Interviewer: What is the target?

Designer: A rubredoxin-like domain-containing protein from Bacteroides, possibly just one domain of it.

Interviewer: The binder is a nanobody, numbered sequentially rather than by an antibody scheme.

Target: MKKEEHYCRICGLYIEDEPWGNDGQSPTYEICPCCGVEFGNEDFDLLSIEEYRKEWLENGANWFDKKRKPILWDVNKQLMNVSKEKV

Starting nanobody: QVQLVESGGGLVQAGGSLRLSCAASGFTFSSYLMHWYRQAPGKEREWVAAINRAGDLAHYADSVKGRFTISRDNAKNTVYLQMNSLKPEDTAVYYCNVRILRRGFIRYYYWGQGTQVTVSS

This is the structural model for those sequences.
């Protein structure tokens, strides 16, 4: 059913245009500027989400688009947004 | 090296059909979601359709829903776009696209050279 899902499923970044649409089933196929995931691809199911997030964190949680990284960014605080959106 | 080669474009009358193909090489095709885009003269490139790795889930732009079908054959490293009920506004160069994730979480966009579709009224 309809859900306002404004957070990247991998990294918890707020995305104004819902990554999976207002129905949760219509991915935008945009690239998360933080973790680099393709919405609709690596974030499709729980196993892929967990694998992508693990590898992204192990590689240093680097921003895909570095010029959009906030100066005082805290990955652990951002990741708290992931637990707010149950599948 | 990654290579995408589109084919199957041409001139067709409104209401007609065309089937586009995109032959892919230089990467593990079955591991990646594939896209079609198009670009009409004087306009920005716009997304048309995407298909998941297995080929069993597809999504479409509203302007083409019900008329276009994306599919893939992972044994032939080829993605297809079946275009039915074509309209003059479908006139564009059509491109296939893949977004390949490389080591270090760097995602690279690759495009083909495109194939021209012209729909006359």
């Amino acid at each position: 059913m309809k859900k306002e899902e404004h957070y990247c499923r991998i990294c918890g970044l707020y995305i104004e245009d819902e990554p999976w649409g207002n129905d949760g089933q219509s991915p935008t196929y945009e690239i998360c500027p933080c973790c680099g995931v393709e919405f609709g691809n690596e974030d499709f199911d729980l196993l892929s989400i967990e694998e992508y997030r693990k590898e992204w964190l192990e590689n240093g949680a680097n921003w895909f688009d570095k010029k959009r990284k906030p100066i005082l960014w805290d990955v652990n605080k951002q990741l708290m947004n992931v637990s707010k959106e149950k599948v | 090296q990654v290579q995408l080669v589109e084919s199957g474009g041409g001139l067709v009358q409104a209401g007609g059909s065309l089937r586009l193909s995109c032959a892919a090489s230089g990467f593990t095709f079955s591991s990646y979601l594939m896209h079609w885009y198009r670009q009409a003269p004087g306009k920005e490139r716009e997304w048309v359709a995407a298909i998941n790795r297995a080929g069993d889930l597809a999504h479409y732009a509203d302007s083409v829903k019900g008329r276009f079908t994306i599919s893939r054959d992972n044994a032939k490293n080829t993605v297809y776009l079946q275009m039915n009920s074509l309209k003059p506004e479908d006139t564009a160069v059509y491109y296939c696209n893949v977004r390949i994730l490389r080591r270090g979480f760097i995602r690279y966009y690759y495009w083909g050279q495109g194939t021209q579709v012209t729909v006359s009224s």

Where is the site?

Designer: It spans target strands carrying Tyr29, Ile31 and Glu38, loops carrying Asn41, Glu42 and Phe44, and a helix carrying Tyr52. All structures and effects here are computed predictions, with no experimental confirmation.

Interviewer: The first mutant combines p.Arg99Lys and p.Arg107Lys in CDR3. What happens?

Designer: Both arginines form salt bridges with target Glu38, and Arg107 also pairs with Glu42. Predicted binding is reduced, with no reliable placement, so charge alone seems insufficient. The starting design remains the template, our best so far.

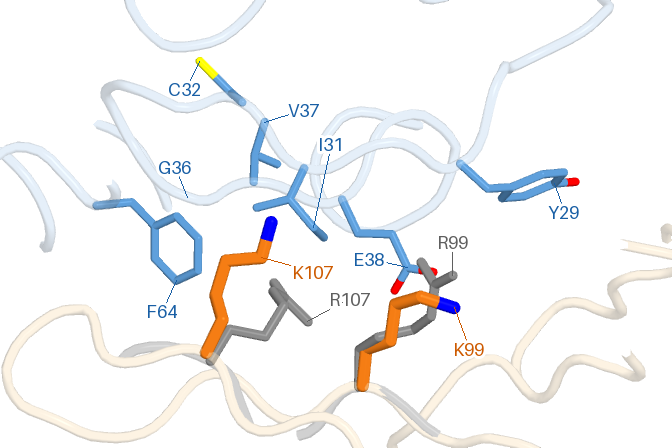
p.Arg99Lys and p.Arg107Lys near target Tyr29 and Glu38, with old side chains gray, new ones orange and target residues blue. Each close-up shows one of several predicted models, with close polar atoms joined by dashes; some don't hold up in repeat predictions, and the text doesn't count them.

Interviewer: What about p.Arg107Trp with p.Tyr109Val?

Designer: Both original residues touch target Ile31. The pair reduces predicted binding and leaves the pose uncertain. Tryptophan cannot replace the salt bridges, which may contribute.

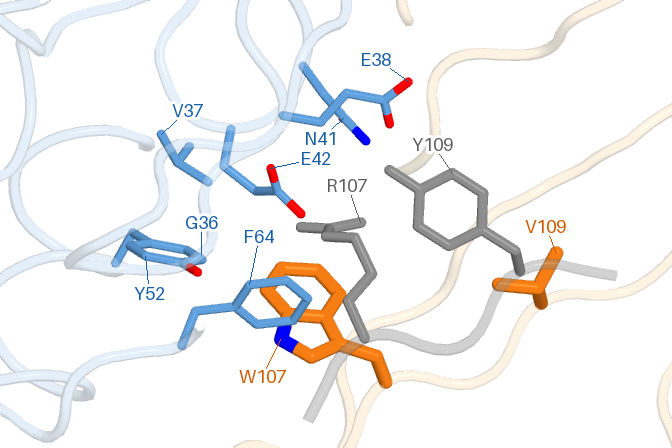
p.Arg107Trp and p.Tyr109Val near target Glu38 and Glu42.

Interviewer: And p.Arg99Asn with p.Arg107Val?

Designer: Besides their salt bridges, these arginines hydrogen-bond to the target backbone at Tyr29 and Gly36, respectively. Predicted binding is reduced. No dependable pose emerges, perhaps because neither replacement reaches as far.

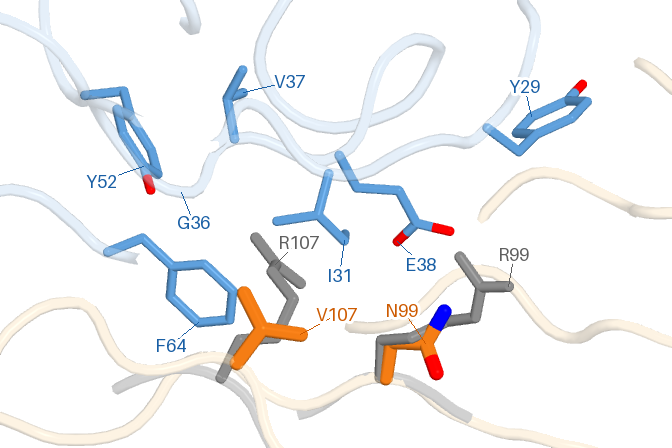
p.Arg99Asn and p.Arg107Val near target Tyr29, Gly36 and Glu38.

Interviewer: How do p.Leu33Ile in CDR1 and p.Ala50Leu in CDR2 fare?

Designer: Both old side chains meet target Tyr29, and Leu33 also reaches Asn41. This mutant has reduced predicted binding and no settled pose. Crowding around the tyrosine is possible.

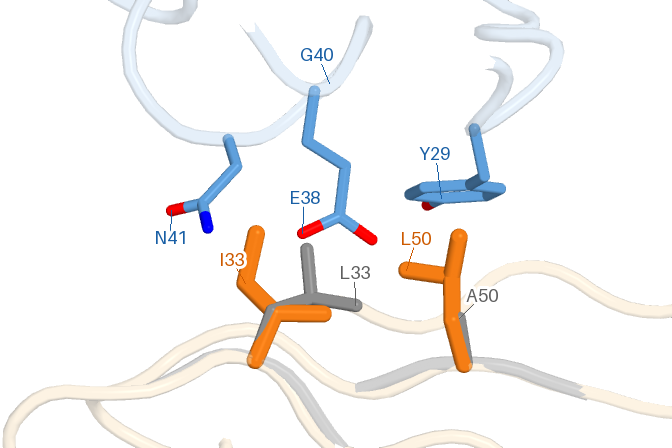
p.Leu33Ile and p.Ala50Leu near target Tyr29 and Asn41.

Interviewer: Suppose we combine p.Arg107Tyr and p.Tyr109Thr?

Designer: Arg107 lies against target Ile31, Glu38 and Phe64, and Tyr109 against Ile31. Predicted binding is reduced, and docking is uncertain. Hydroxyl groups may be poor substitutes for a positive charge here.

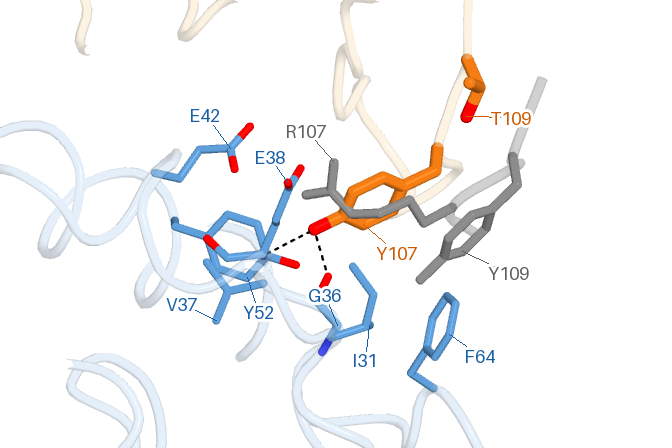
p.Arg107Tyr and p.Tyr109Thr near target Ile31, Glu38 and Phe64.

Interviewer: Or p.Ala50Ile with p.Tyr109Leu?

Designer: Ala50 touches target Tyr29, while Tyr109 touches Ile31. Together the substitutions reduce predicted binding. Without a trustworthy pose, I cannot separate added bulk from the lost aromatic ring.

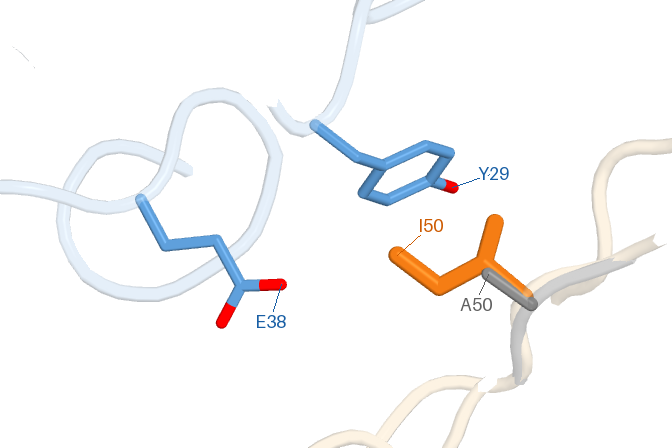
p.Ala50Ile near target Tyr29 and Glu38.

Interviewer: What does p.Arg99Pro do alone?

Designer: Arg99 bonds to target Glu38 and the Tyr29 backbone. Predicted binding is improved, and this becomes the template. Pro99 touches target Asn41, while binder His35 gains a hydrogen bond to Tyr29 and binder Trp47 meets Pro27. Removing the long side chain may let the nanobody settle differently, outweighing the lost salt bridge.

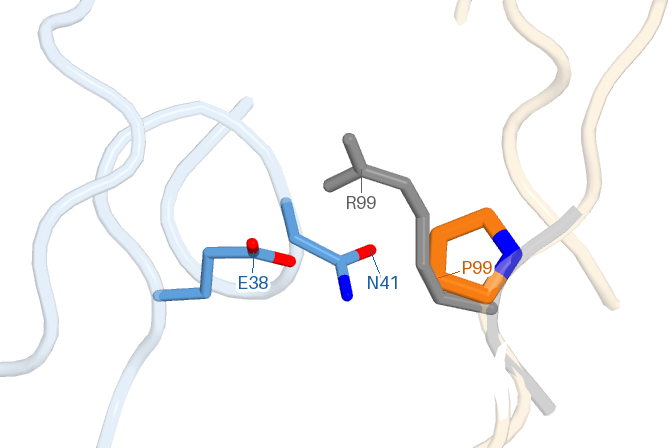
p.Arg99Pro near target Glu38 and Asn41.

Interviewer: What follows from p.Ala50Val with p.Leu57Gly?

Designer: In this template both positions contact target Phe44, and Leu57 also meets Asp45. Predicted binding is greatly reduced, with no credible pose. Valine may crowd the ring, or glycine may leave it uncovered.

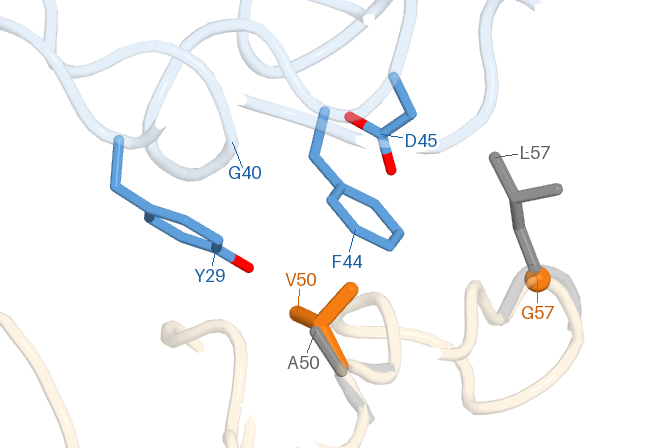
p.Ala50Val and p.Leu57Gly near target Phe44 and Asp45.

Interviewer: And from p.Arg107Ser with p.Tyr109Met?

Designer: Arg107 bridges target Glu38 and Glu42, and Tyr109 now hydrogen-bonds to Glu38. The result is sharply reduced predicted binding and an unresolved pose. The glutamates probably lose useful partners.

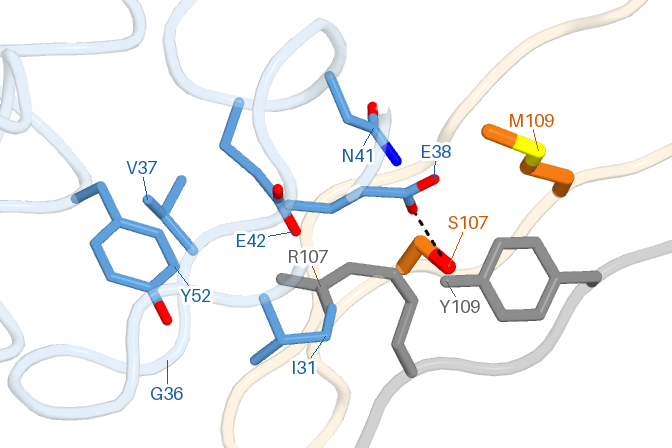
p.Arg107Ser and p.Tyr109Met near target Glu38 and Glu42.

Interviewer: How about p.Ile51Met with p.Arg107Tyr?

Designer: Ile51 only grazes target Phe44, whereas Arg107 holds both glutamates. Predicted binding is strongly reduced, without a reliable pose. I suspect the arginine's loss, though this pair does not isolate it.

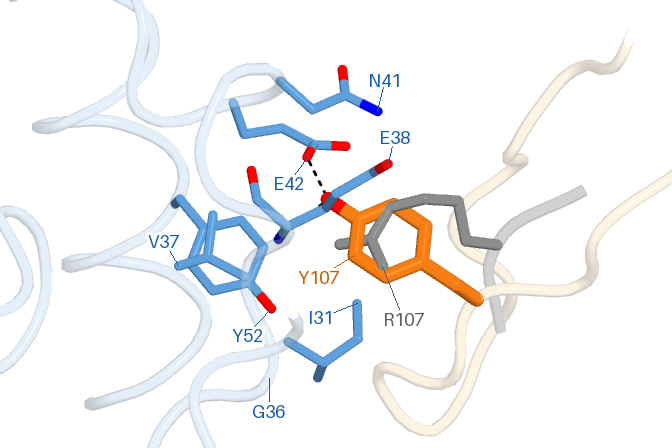
p.Arg107Tyr near target Gly36, Glu38 and Glu42.

Interviewer: Within CDR2, what of p.Ile51Val and p.Arg53Asn?

Designer: Ile51 skims target Phe44, and Arg53 hydrogen-bonds to Ser48 and pairs with Glu51. These greatly reduce predicted binding, and placement is unclear. Short, neutral asparagine would forfeit that salt bridge, a plausible cause.

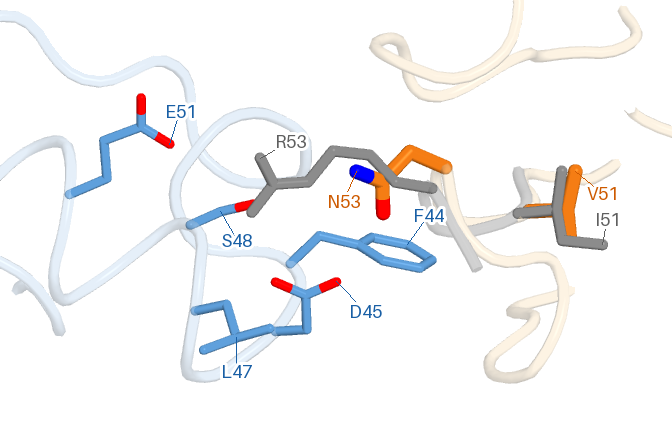
p.Ile51Val and p.Arg53Asn near target Phe44, Ser48 and Glu51.

Interviewer: What is the effect of p.Tyr109Trp?

Designer: The tyrosine hydrogen-bonds to target Glu38. With tryptophan, predicted binding is reduced. The new ring touches target Ile31 instead, and several contacts revert toward the starting arrangement, suggesting that tyrosine helps hold the newer one.

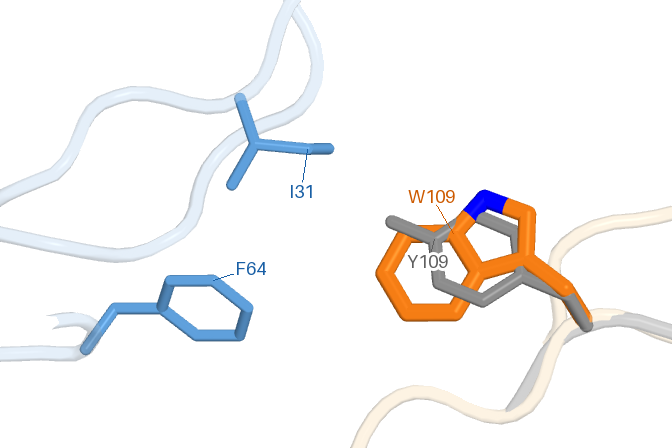
p.Tyr109Trp near target Ile31 and Phe64.

Interviewer: And of p.Leu57Asp?

Designer: Leu57 rests against target Phe44 and Asp45. Here predicted binding is reduced. Aspartate keeps only the Phe44 contact, and its charge probably suits neither that ring nor the acidic neighbour.

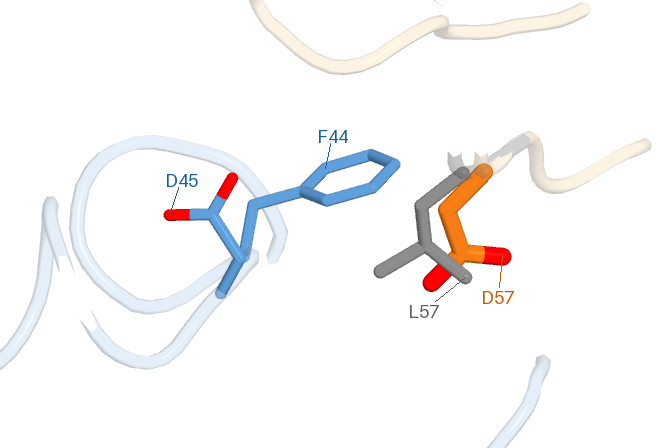
p.Leu57Asp near target Phe44 and Asp45.

Interviewer: What about p.Arg107Thr by itself?

Designer: Arg107 engages target Glu38, Glu42 and the Gly36 backbone. This substitution greatly reduces predicted binding and leaves no convincing pose. With nothing else changed, it supports the arginine as an anchor.

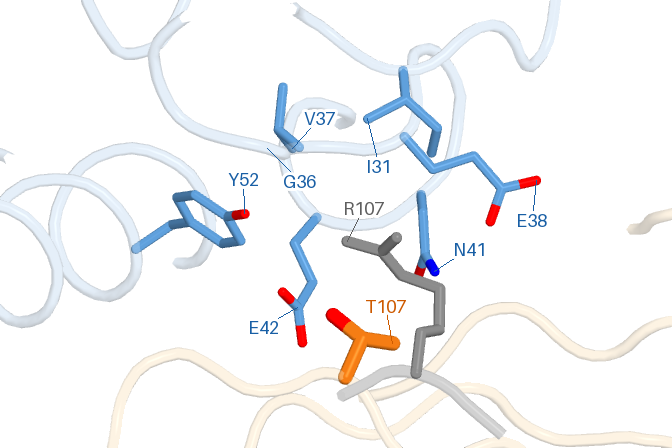
p.Arg107Thr near target Gly36, Glu38 and Glu42.

Interviewer: How does p.His35Ile with p.Pro99His turn out?

Designer: His35 touches and hydrogen-bonds to target Tyr29, while Pro99 meets Asn41. Predicted binding is greatly improved, making this the template. Both new residues lie against Tyr29, and His99 hydrogen-bonds to Glu38. Binder Phe105 also shifts from target Tyr52 toward Phe64. Covering the tyrosine while giving the glutamate a partner may explain the gain, but neither substitution earns sole credit.

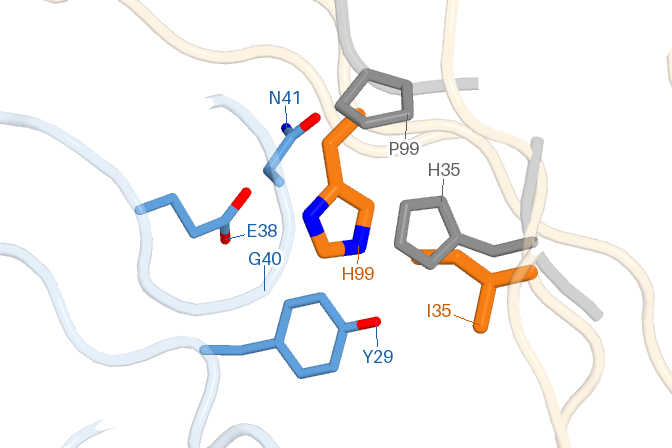
p.His35Ile and p.Pro99His near target Tyr29 and Glu38.

Interviewer: What happens with p.Leu33Val and p.Arg102Gly?

Designer: Leu33 touches target Phe44, and Arg102 has no lasting contact. The mutant shows improved predicted binding and becomes the template. Val33 meets both Asn41 and Phe44, binder His99 gains a backbone hydrogen bond to Asn41, and binder Phe105 regains target Tyr52. Valine may fit more snugly. Gly102 makes no steady contact, so contacts cannot explain any part it plays.

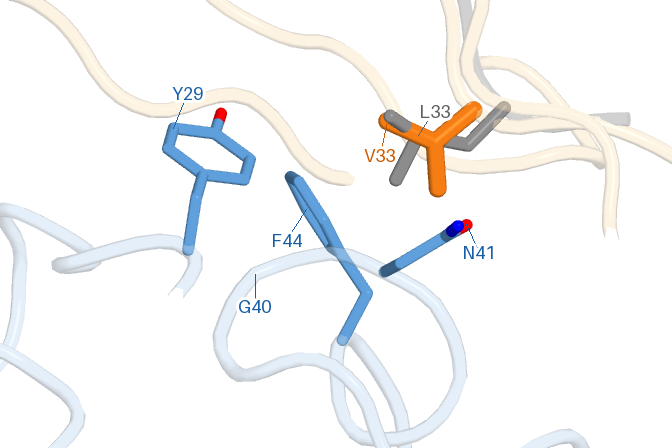
p.Leu33Val near target Asn41 and Phe44.

Interviewer: And with p.Val33Phe and p.Arg107Lys?

Designer: Val33 sits against target Asn41 and Phe44, and Arg107 still bridges the glutamates. Predicted binding is sharply reduced, and the pose is doubtful. Phenylalanine may be too large, or lysine may lack arginine's spread of hydrogen-bond donors.

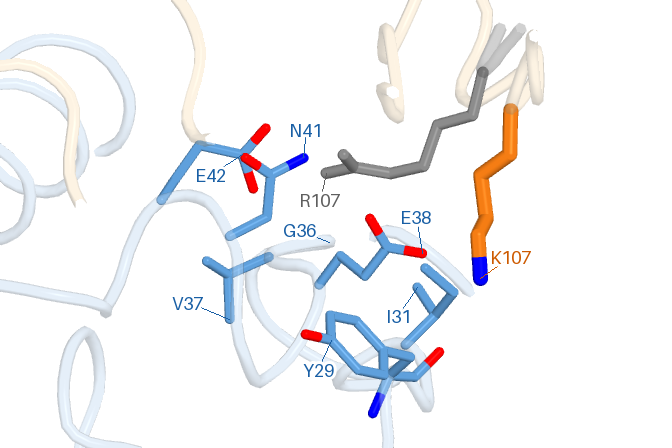
p.Val33Phe and p.Arg107Lys near target Glu38, Asn41 and Glu42.

Interviewer: What does p.His99Arg do?

Designer: His99 contacts target Tyr29 and hydrogen-bonds to Glu38 and, through its backbone, Asn41. Arginine reduces predicted binding. It keeps those partners and forms a salt bridge with Glu38, so the contacts do not explain the loss. A more compact side chain may simply fit better.

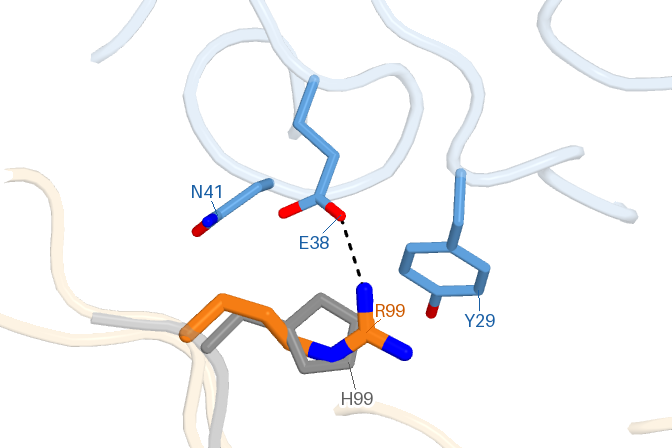
p.His99Arg near target Tyr29, Glu38 and Asn41.

Interviewer: Which design is best overall?

Designer: The template carrying p.Leu33Val, p.His35Ile, p.Arg99His and p.Arg102Gly. Its predicted binding is greatly improved over the start, and its interface is modelled with confidence.

Final nanobody: QVQLVESGGGLVQAGGSLRLSCAASGFTFSSYVMIWYRQAPGKEREWVAAINRAGDLAHYADSVKGRFTISRDNAKNTVYLQMNSLKPEDTAVYYCNVHILGRGFIRYYYWGQGTQVTVSS

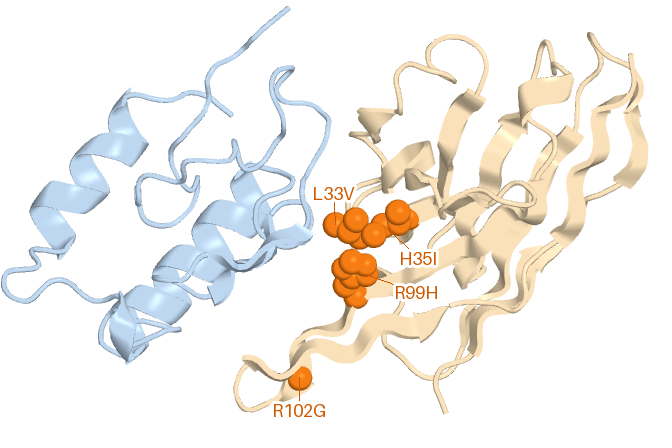
The final complex, with the target pale blue, the binder pale orange and side chains that differ from the start as orange spheres.

Interviewer: So what does this target want from a binder?

Designer: The predictions favor Arg107 facing target Glu38 and Glu42, with Tyr109 and His99 also hydrogen-bonding to Glu38. They favor modest hydrophobic side chains around the target's aromatic rings: Ile35 at Tyr29, and Val33, Ala50 and Leu57 at Phe44. Binder Arg53 pairs with target Glu51 and looks worth keeping, although it changes only alongside another residue.

They disfavor replacing Arg107, putting aspartate at binder position 57 or tryptophan at 109, and, on evidence from paired substitutions, enlarging 33 or 50. They also disfavor arginine at 99: even on this acidic surface, an extra salt bridge does not guarantee better predicted binding.